Biochemist: The target is a Streptomyces DUF5133 domain-containing protein: MLMPDTSVITRLIARYRAQEHYVLAAPHDDSARRRFEDTAYTLCVLMCERTARDALLAAETYVGRRIRSAAPAVGEGAASGGR

The starting binder is a nanobody: QVQLQESGGGLVQAGGSLRLSCTTSGFTSDIIEKSWFRQAPGEEREFVGAIFRALDITYYADSVKGRFTISRDNAKNTFYLQMNSLKTEDTAVYYCAAKRSRRVPGFRARNMDYWGQGTQVTVSS

Where do they meet?

Structural biologist: Numbering each chain sequentially, the nanobody's CDR loops cover a mostly helical site. Target Tyr41, Val45, Leu46, Val8 and Leu12 offer hydrophobic surface, alongside charged Arg15, Glu37 and Asp38. All structures and outcomes here are computed predictions, untested by experiment.

Biochemist: The first trial combines p.Arg100Val and p.Gly106Ser in CDR3. Arg100 has no stable contact, and Gly106 grazes target Tyr41 and Val45. Which is predicted to bind more tightly, variant or start?

Structural biologist: The variant, which becomes the incumbent. Neither new residue holds a contact, but binder Leu55, Tyr59 and Asp62 gain packing against target Arg11, Met1 and Leu2, respectively, while some other contacts disappear. The benefit may be indirect.

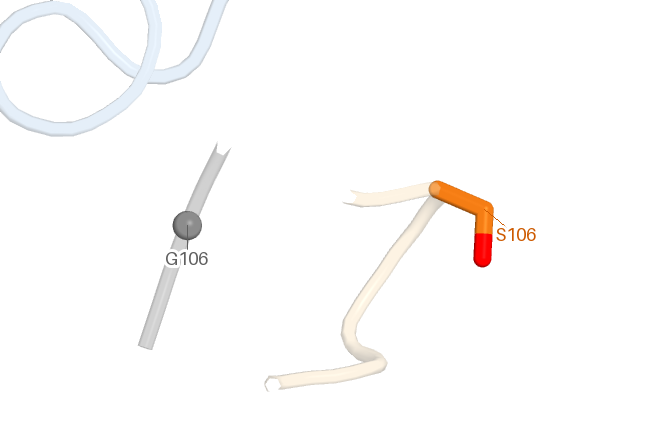
The p.Gly106Ser site, with old in gray overlaid on new in orange; target residues, otherwise blue, are too distant to appear. Throughout, dashed lines are the polar contacts of just the one model drawn; a bond that most other predictions lack is treated as absent in the text.

Biochemist: Next come p.Phe52Trp and p.Pro105Trp. In CDR2, Phe52 rests against target Tyr41, Thr42, Val45 and Leu46; binder Pro105 skims target Tyr41 and Val45. Is the pair affinity-enhancing, affinity-reducing or neutral?

Structural biologist: Affinity-reducing, as modelled. Trp52 keeps those partners and Trp105 reaches target Ala40, Tyr41 and Cys44, but binder Tyr59 loses its hydrogen bond to target Leu2's backbone. Either bulky ring might disturb the fit.

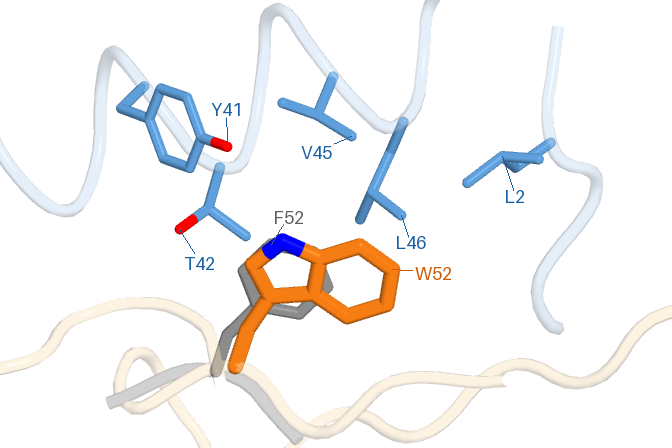
p.Phe52Trp beside target Tyr41, Thr42, Val45 and Leu46.

Biochemist: Binder Ile57 touches target Val8 and Leu12. Is p.Ile57Phe with p.Pro105Tyr positive, negative or null for predicted affinity?

Structural biologist: Strongly negative, most likely. Phe57 trades target Leu12 for Leu46, and Tyr105 finds no lasting partner. A ring may fit poorly at 57, though either replacement could be responsible.

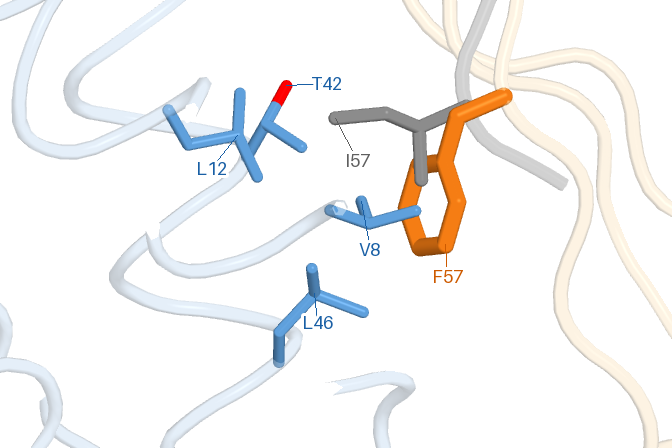
p.Ile57Phe with target Val8, Leu12, Thr42 and Leu46.

Biochemist: Binder Ser101 only brushes target Tyr41. Does p.Ser101Gly with p.Phe52Thr weaken binding?

Structural biologist: Yes, predicted binding drops sharply. Of the ring's former partners, Thr52 keeps only target Thr42, and Gly101 holds none. Lost hydrophobic coverage is a plausible cause, though glycine's flexibility may contribute.

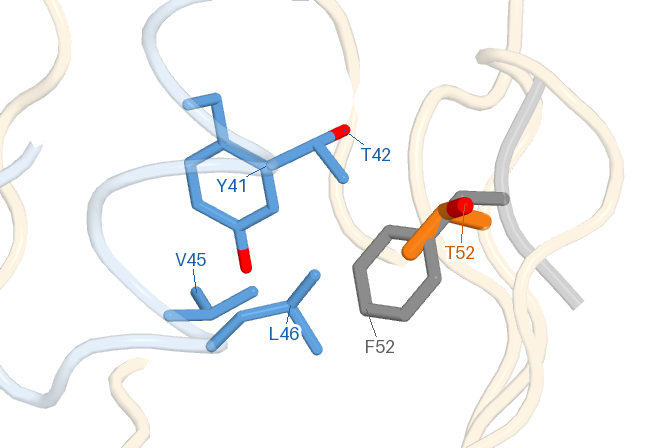
p.Phe52Thr facing target Tyr41, Thr42, Val45 and Leu46.

Biochemist: Binder Arg102 hydrogen-bonds to target Arg34's backbone, lies against Glu37 and forms a salt bridge with Asp38. Which binds more tightly, the incumbent or p.Arg102Asn with p.Pro105Met?

Structural biologist: The incumbent is predicted to. The pose shifts, Asn102 scarcely reaches target Glu37, and Met105 meets target Tyr41. Short, neutral asparagine probably serves this acidic patch poorly, but its effect isn't isolated.

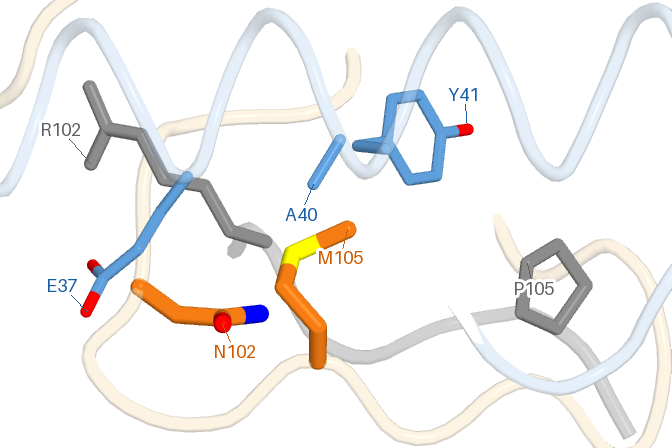
Overlay for p.Arg102Asn and p.Pro105Met near target Glu37, Ala40 and Tyr41.

Biochemist: Binder Leu55 nestles against target Arg11, Leu12 and Arg15. How would you classify p.Leu55Glu?

Structural biologist: As reducing predicted affinity, despite new salt bridges to both arginines. Contact with target Leu12 disappears, suggesting that nonpolar packing matters more here than charge pairing.

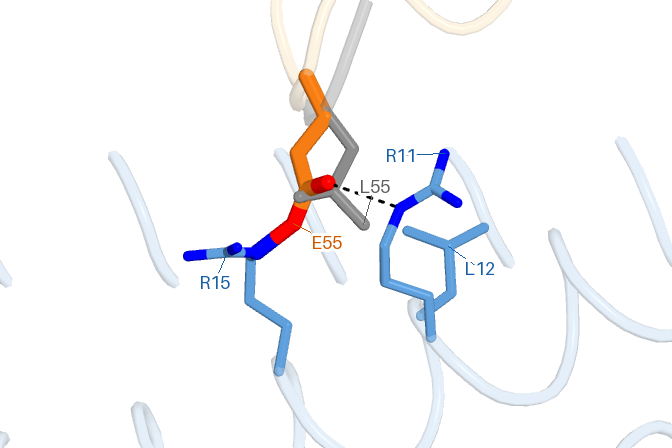
p.Leu55Glu among target Arg11, Leu12 and Arg15.

Biochemist: Binder Arg103 grazes target Tyr41. How does p.Arg103Gln rate?

Structural biologist: Most likely null for computed affinity, so the incumbent stays. Glutamine makes the same glancing contact, and the charge seems dispensable.

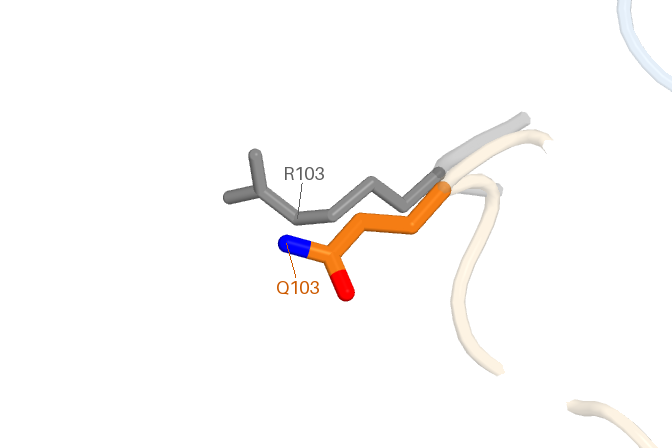
p.Arg103Gln, with no target residue near enough to draw.

Biochemist: In CDR1, Glu33 both hydrogen-bonds to and leans against target Tyr41. Does p.Glu33His with p.Pro105Leu weaken binding?

Structural biologist: Yes, greatly, in the prediction. His33 preserves both interactions, and Leu105 contacts target Tyr41, Cys44, Val45 and Arg50, but binder Phe52 loses target Val45. The pair may add contacts at the expense of better ones.

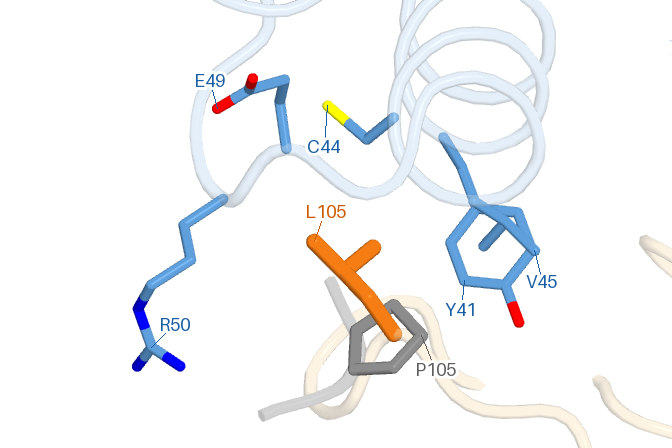
p.Pro105Leu with target Tyr41, Cys44, Val45 and Arg50.

Biochemist: Binder Val104 sits against target Cys44 and Arg50. Compare p.Val104Trp plus p.Pro105Tyr with the incumbent: which binds more tightly?

Structural biologist: Neither; they look equivalent as modelled, and the incumbent stands. Trp104 has no stable contact, while Tyr105 meets target Tyr41 and Cys44. Gains and losses may cancel.

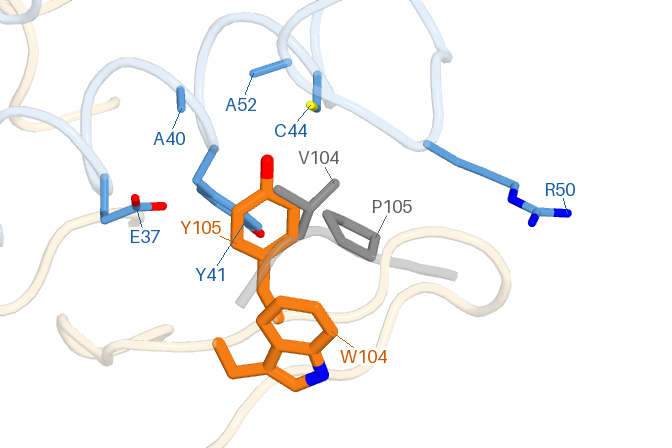
Overlay for p.Val104Trp and p.Pro105Tyr near target Tyr41, Cys44 and Arg50.

Biochemist: Binder Lys99 lies along target Tyr41. Classify p.Lys99Leu together with p.Ile57Val, which shortens the side chain facing target Val8 and Leu12.

Structural biologist: Strongly affinity-reducing, by prediction. Both positions keep their partners, so local contacts don't explain it. Binder Arg102 does lose its salt bridge to target Asp38, which may matter.

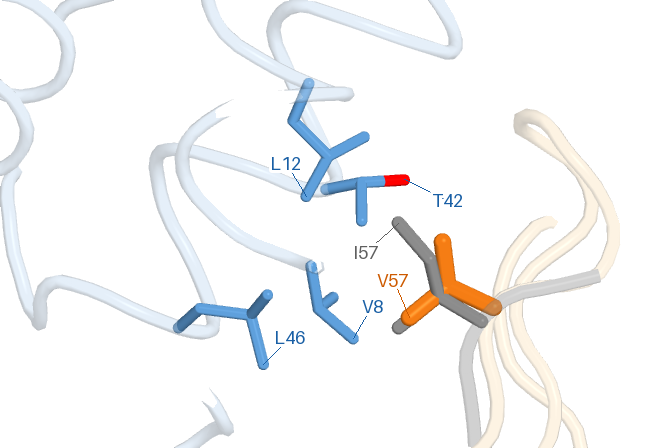
p.Ile57Val beside target Val8, Leu12, Thr42 and Leu46.

Biochemist: Binder Arg53 also forms a salt bridge with target Asp38. Is p.Arg53Met positive, negative or null?

Structural biologist: Negative for predicted affinity, most likely. Met53 makes no lasting contact, and binder Arg102 loses its bridge to that aspartate too. Arg53 may help organize this charged cluster.

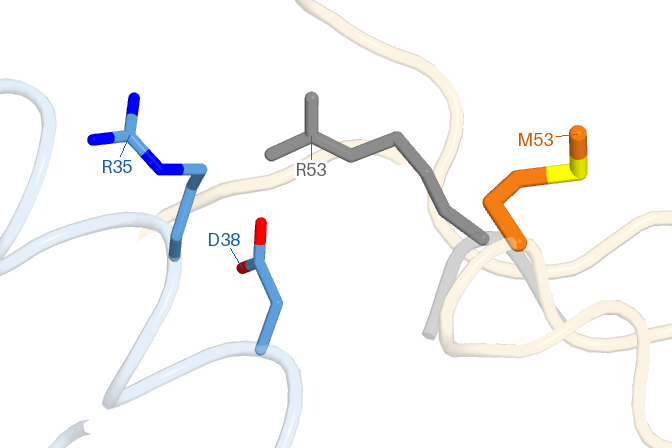
p.Arg53Met near target Arg35 and Asp38.

Biochemist: Binder Arg110 skims target Met1 and Val45. Does p.Arg110Tyr with p.Ile57Leu weaken binding?

Structural biologist: Yes, it is expected to. Tyr110 just brushes target Val45, and Leu57 exchanges target Leu12 for Leu46. Isoleucine's particular shape may matter, although a second replacement again clouds the inference.

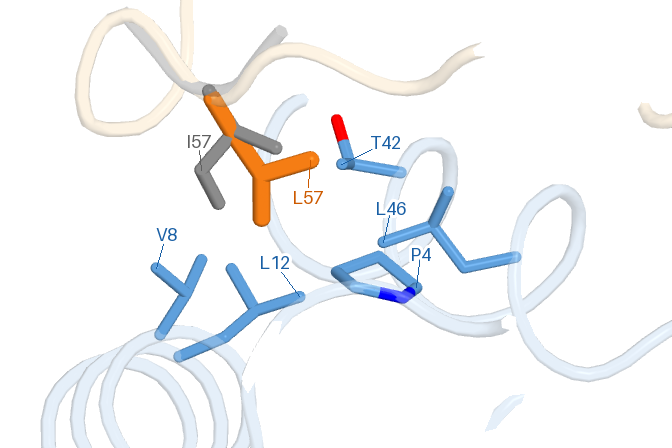
p.Ile57Leu among target Pro4, Val8, Leu12 and Leu46.

Biochemist: Return to binder Leu55, against target Arg11, Leu12 and Arg15. Which binds more tightly, p.Leu55Val or the incumbent?

Structural biologist: The incumbent, by a wide predicted margin. Valine loses target Arg11 and the pose moves. Hydrophobicity apparently isn't enough without leucine's reach and shape.

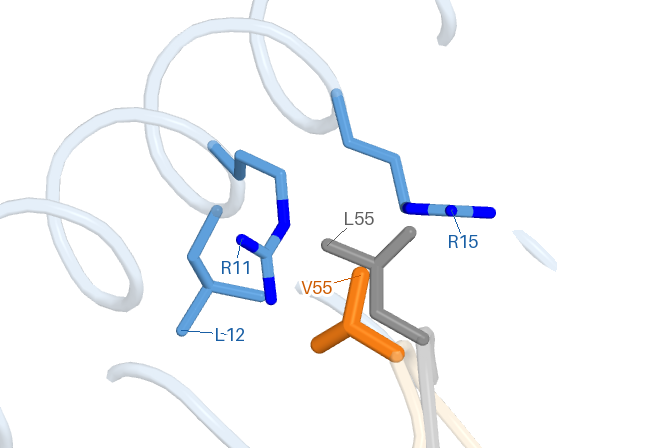
p.Leu55Val facing target Arg11, Leu12 and Arg15.

Biochemist: How would you classify p.Val104Tyr alone, replacing the valine that touches target Cys44 and Arg50?

Structural biologist: Affinity-enhancing in the model, and it becomes the incumbent. Tyr104 has no steady partner, but binder Arg102 gains a salt bridge to target Glu37 and packing against Tyr41, while binder Pro105 gains target Cys44. The loop may settle more favorably.

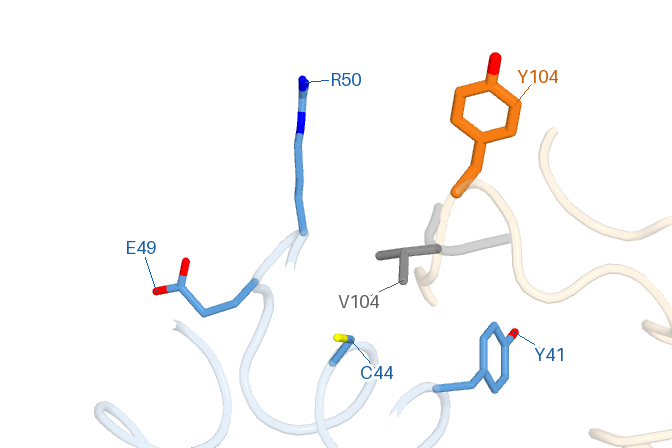
p.Val104Tyr with target Tyr41, Cys44, Glu49 and Arg50.

Biochemist: Binder Phe107 contacts target Val45 and Leu46, and binder Lys99 still meets target Tyr41. Rate p.Lys99Thr with p.Phe107Tyr.

Structural biologist: Most likely negative for modelled affinity. Thr99 keeps its partner, whereas Tyr107 loses steady contact. Its hydroxyl may suit that nonpolar patch poorly, though Thr99 could share the blame.

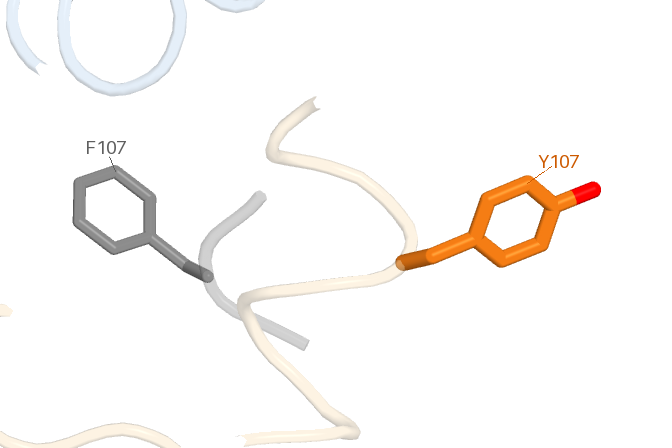
Overlay for p.Phe107Tyr, with no target residue close enough to show.

Biochemist: Does p.Glu33Lys weaken binding? It reverses the charge of a residue that packs and hydrogen-bonds with target Tyr41.

Structural biologist: No, it strengthens predicted binding and is carried forward. Lys33 makes the same interactions, so the contacts leave the gain unexplained.

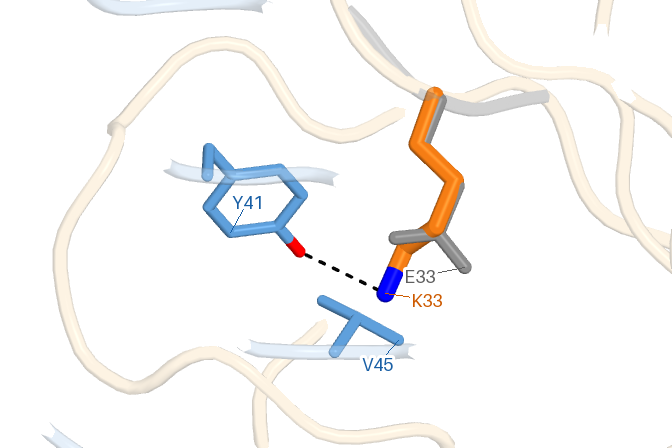
p.Glu33Lys beside target Tyr41 and Val45.

Biochemist: Which design ranks highest overall?

Structural biologist: The one carrying p.Glu33Lys, p.Arg100Val, p.Val104Tyr and p.Gly106Ser, predicted to be far better than the start: QVQLQESGGGLVQAGGSLRLSCTTSGFTSDIIKKSWFRQAPGEEREFVGAIFRALDITYYADSVKGRFTISRDNAKNTFYLQMNSLKTEDTAVYYCAAKVSRRYPSFRARNMDYWGQGTQVTVSS

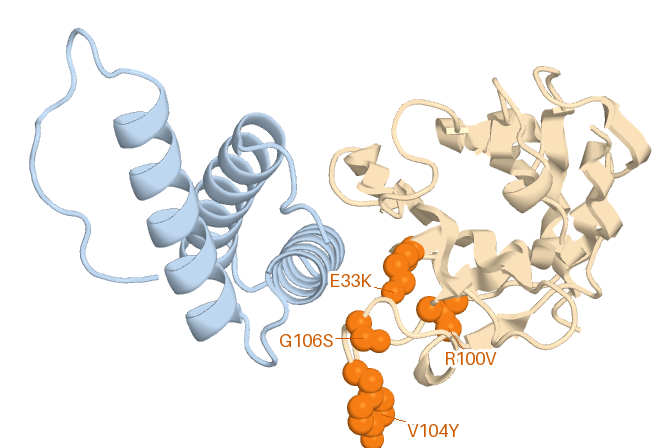
The final complex, with the target pale blue, the binder pale orange and side chains differing from the start as orange spheres.

Biochemist: What does this target want from a binder?

Structural biologist: The predictions favor closely fitted hydrophobic side chains in CDR2: Phe52 on the target patch around Tyr41 and Val45, Leu55 across target Arg11, Leu12 and Arg15, and Ile57 against target Val8 and Leu12. Binder Tyr59 holds the target's N-terminal stretch, while positive Arg53 and Arg102 engage the target's acidic patch at Glu37 and Asp38.

They also favor binder Lys33 beside target Tyr41, and a CDR3 with Tyr104, whose help seems indirect, retaining Pro105 and Phe107 against target Val45. They disfavor shortening or charging Leu55 and neutralizing Arg53. Paired replacements also argue, less conclusively, against reshaping binder positions 52 and 57 or replacing Lys99, Arg102, Pro105 or Phe107.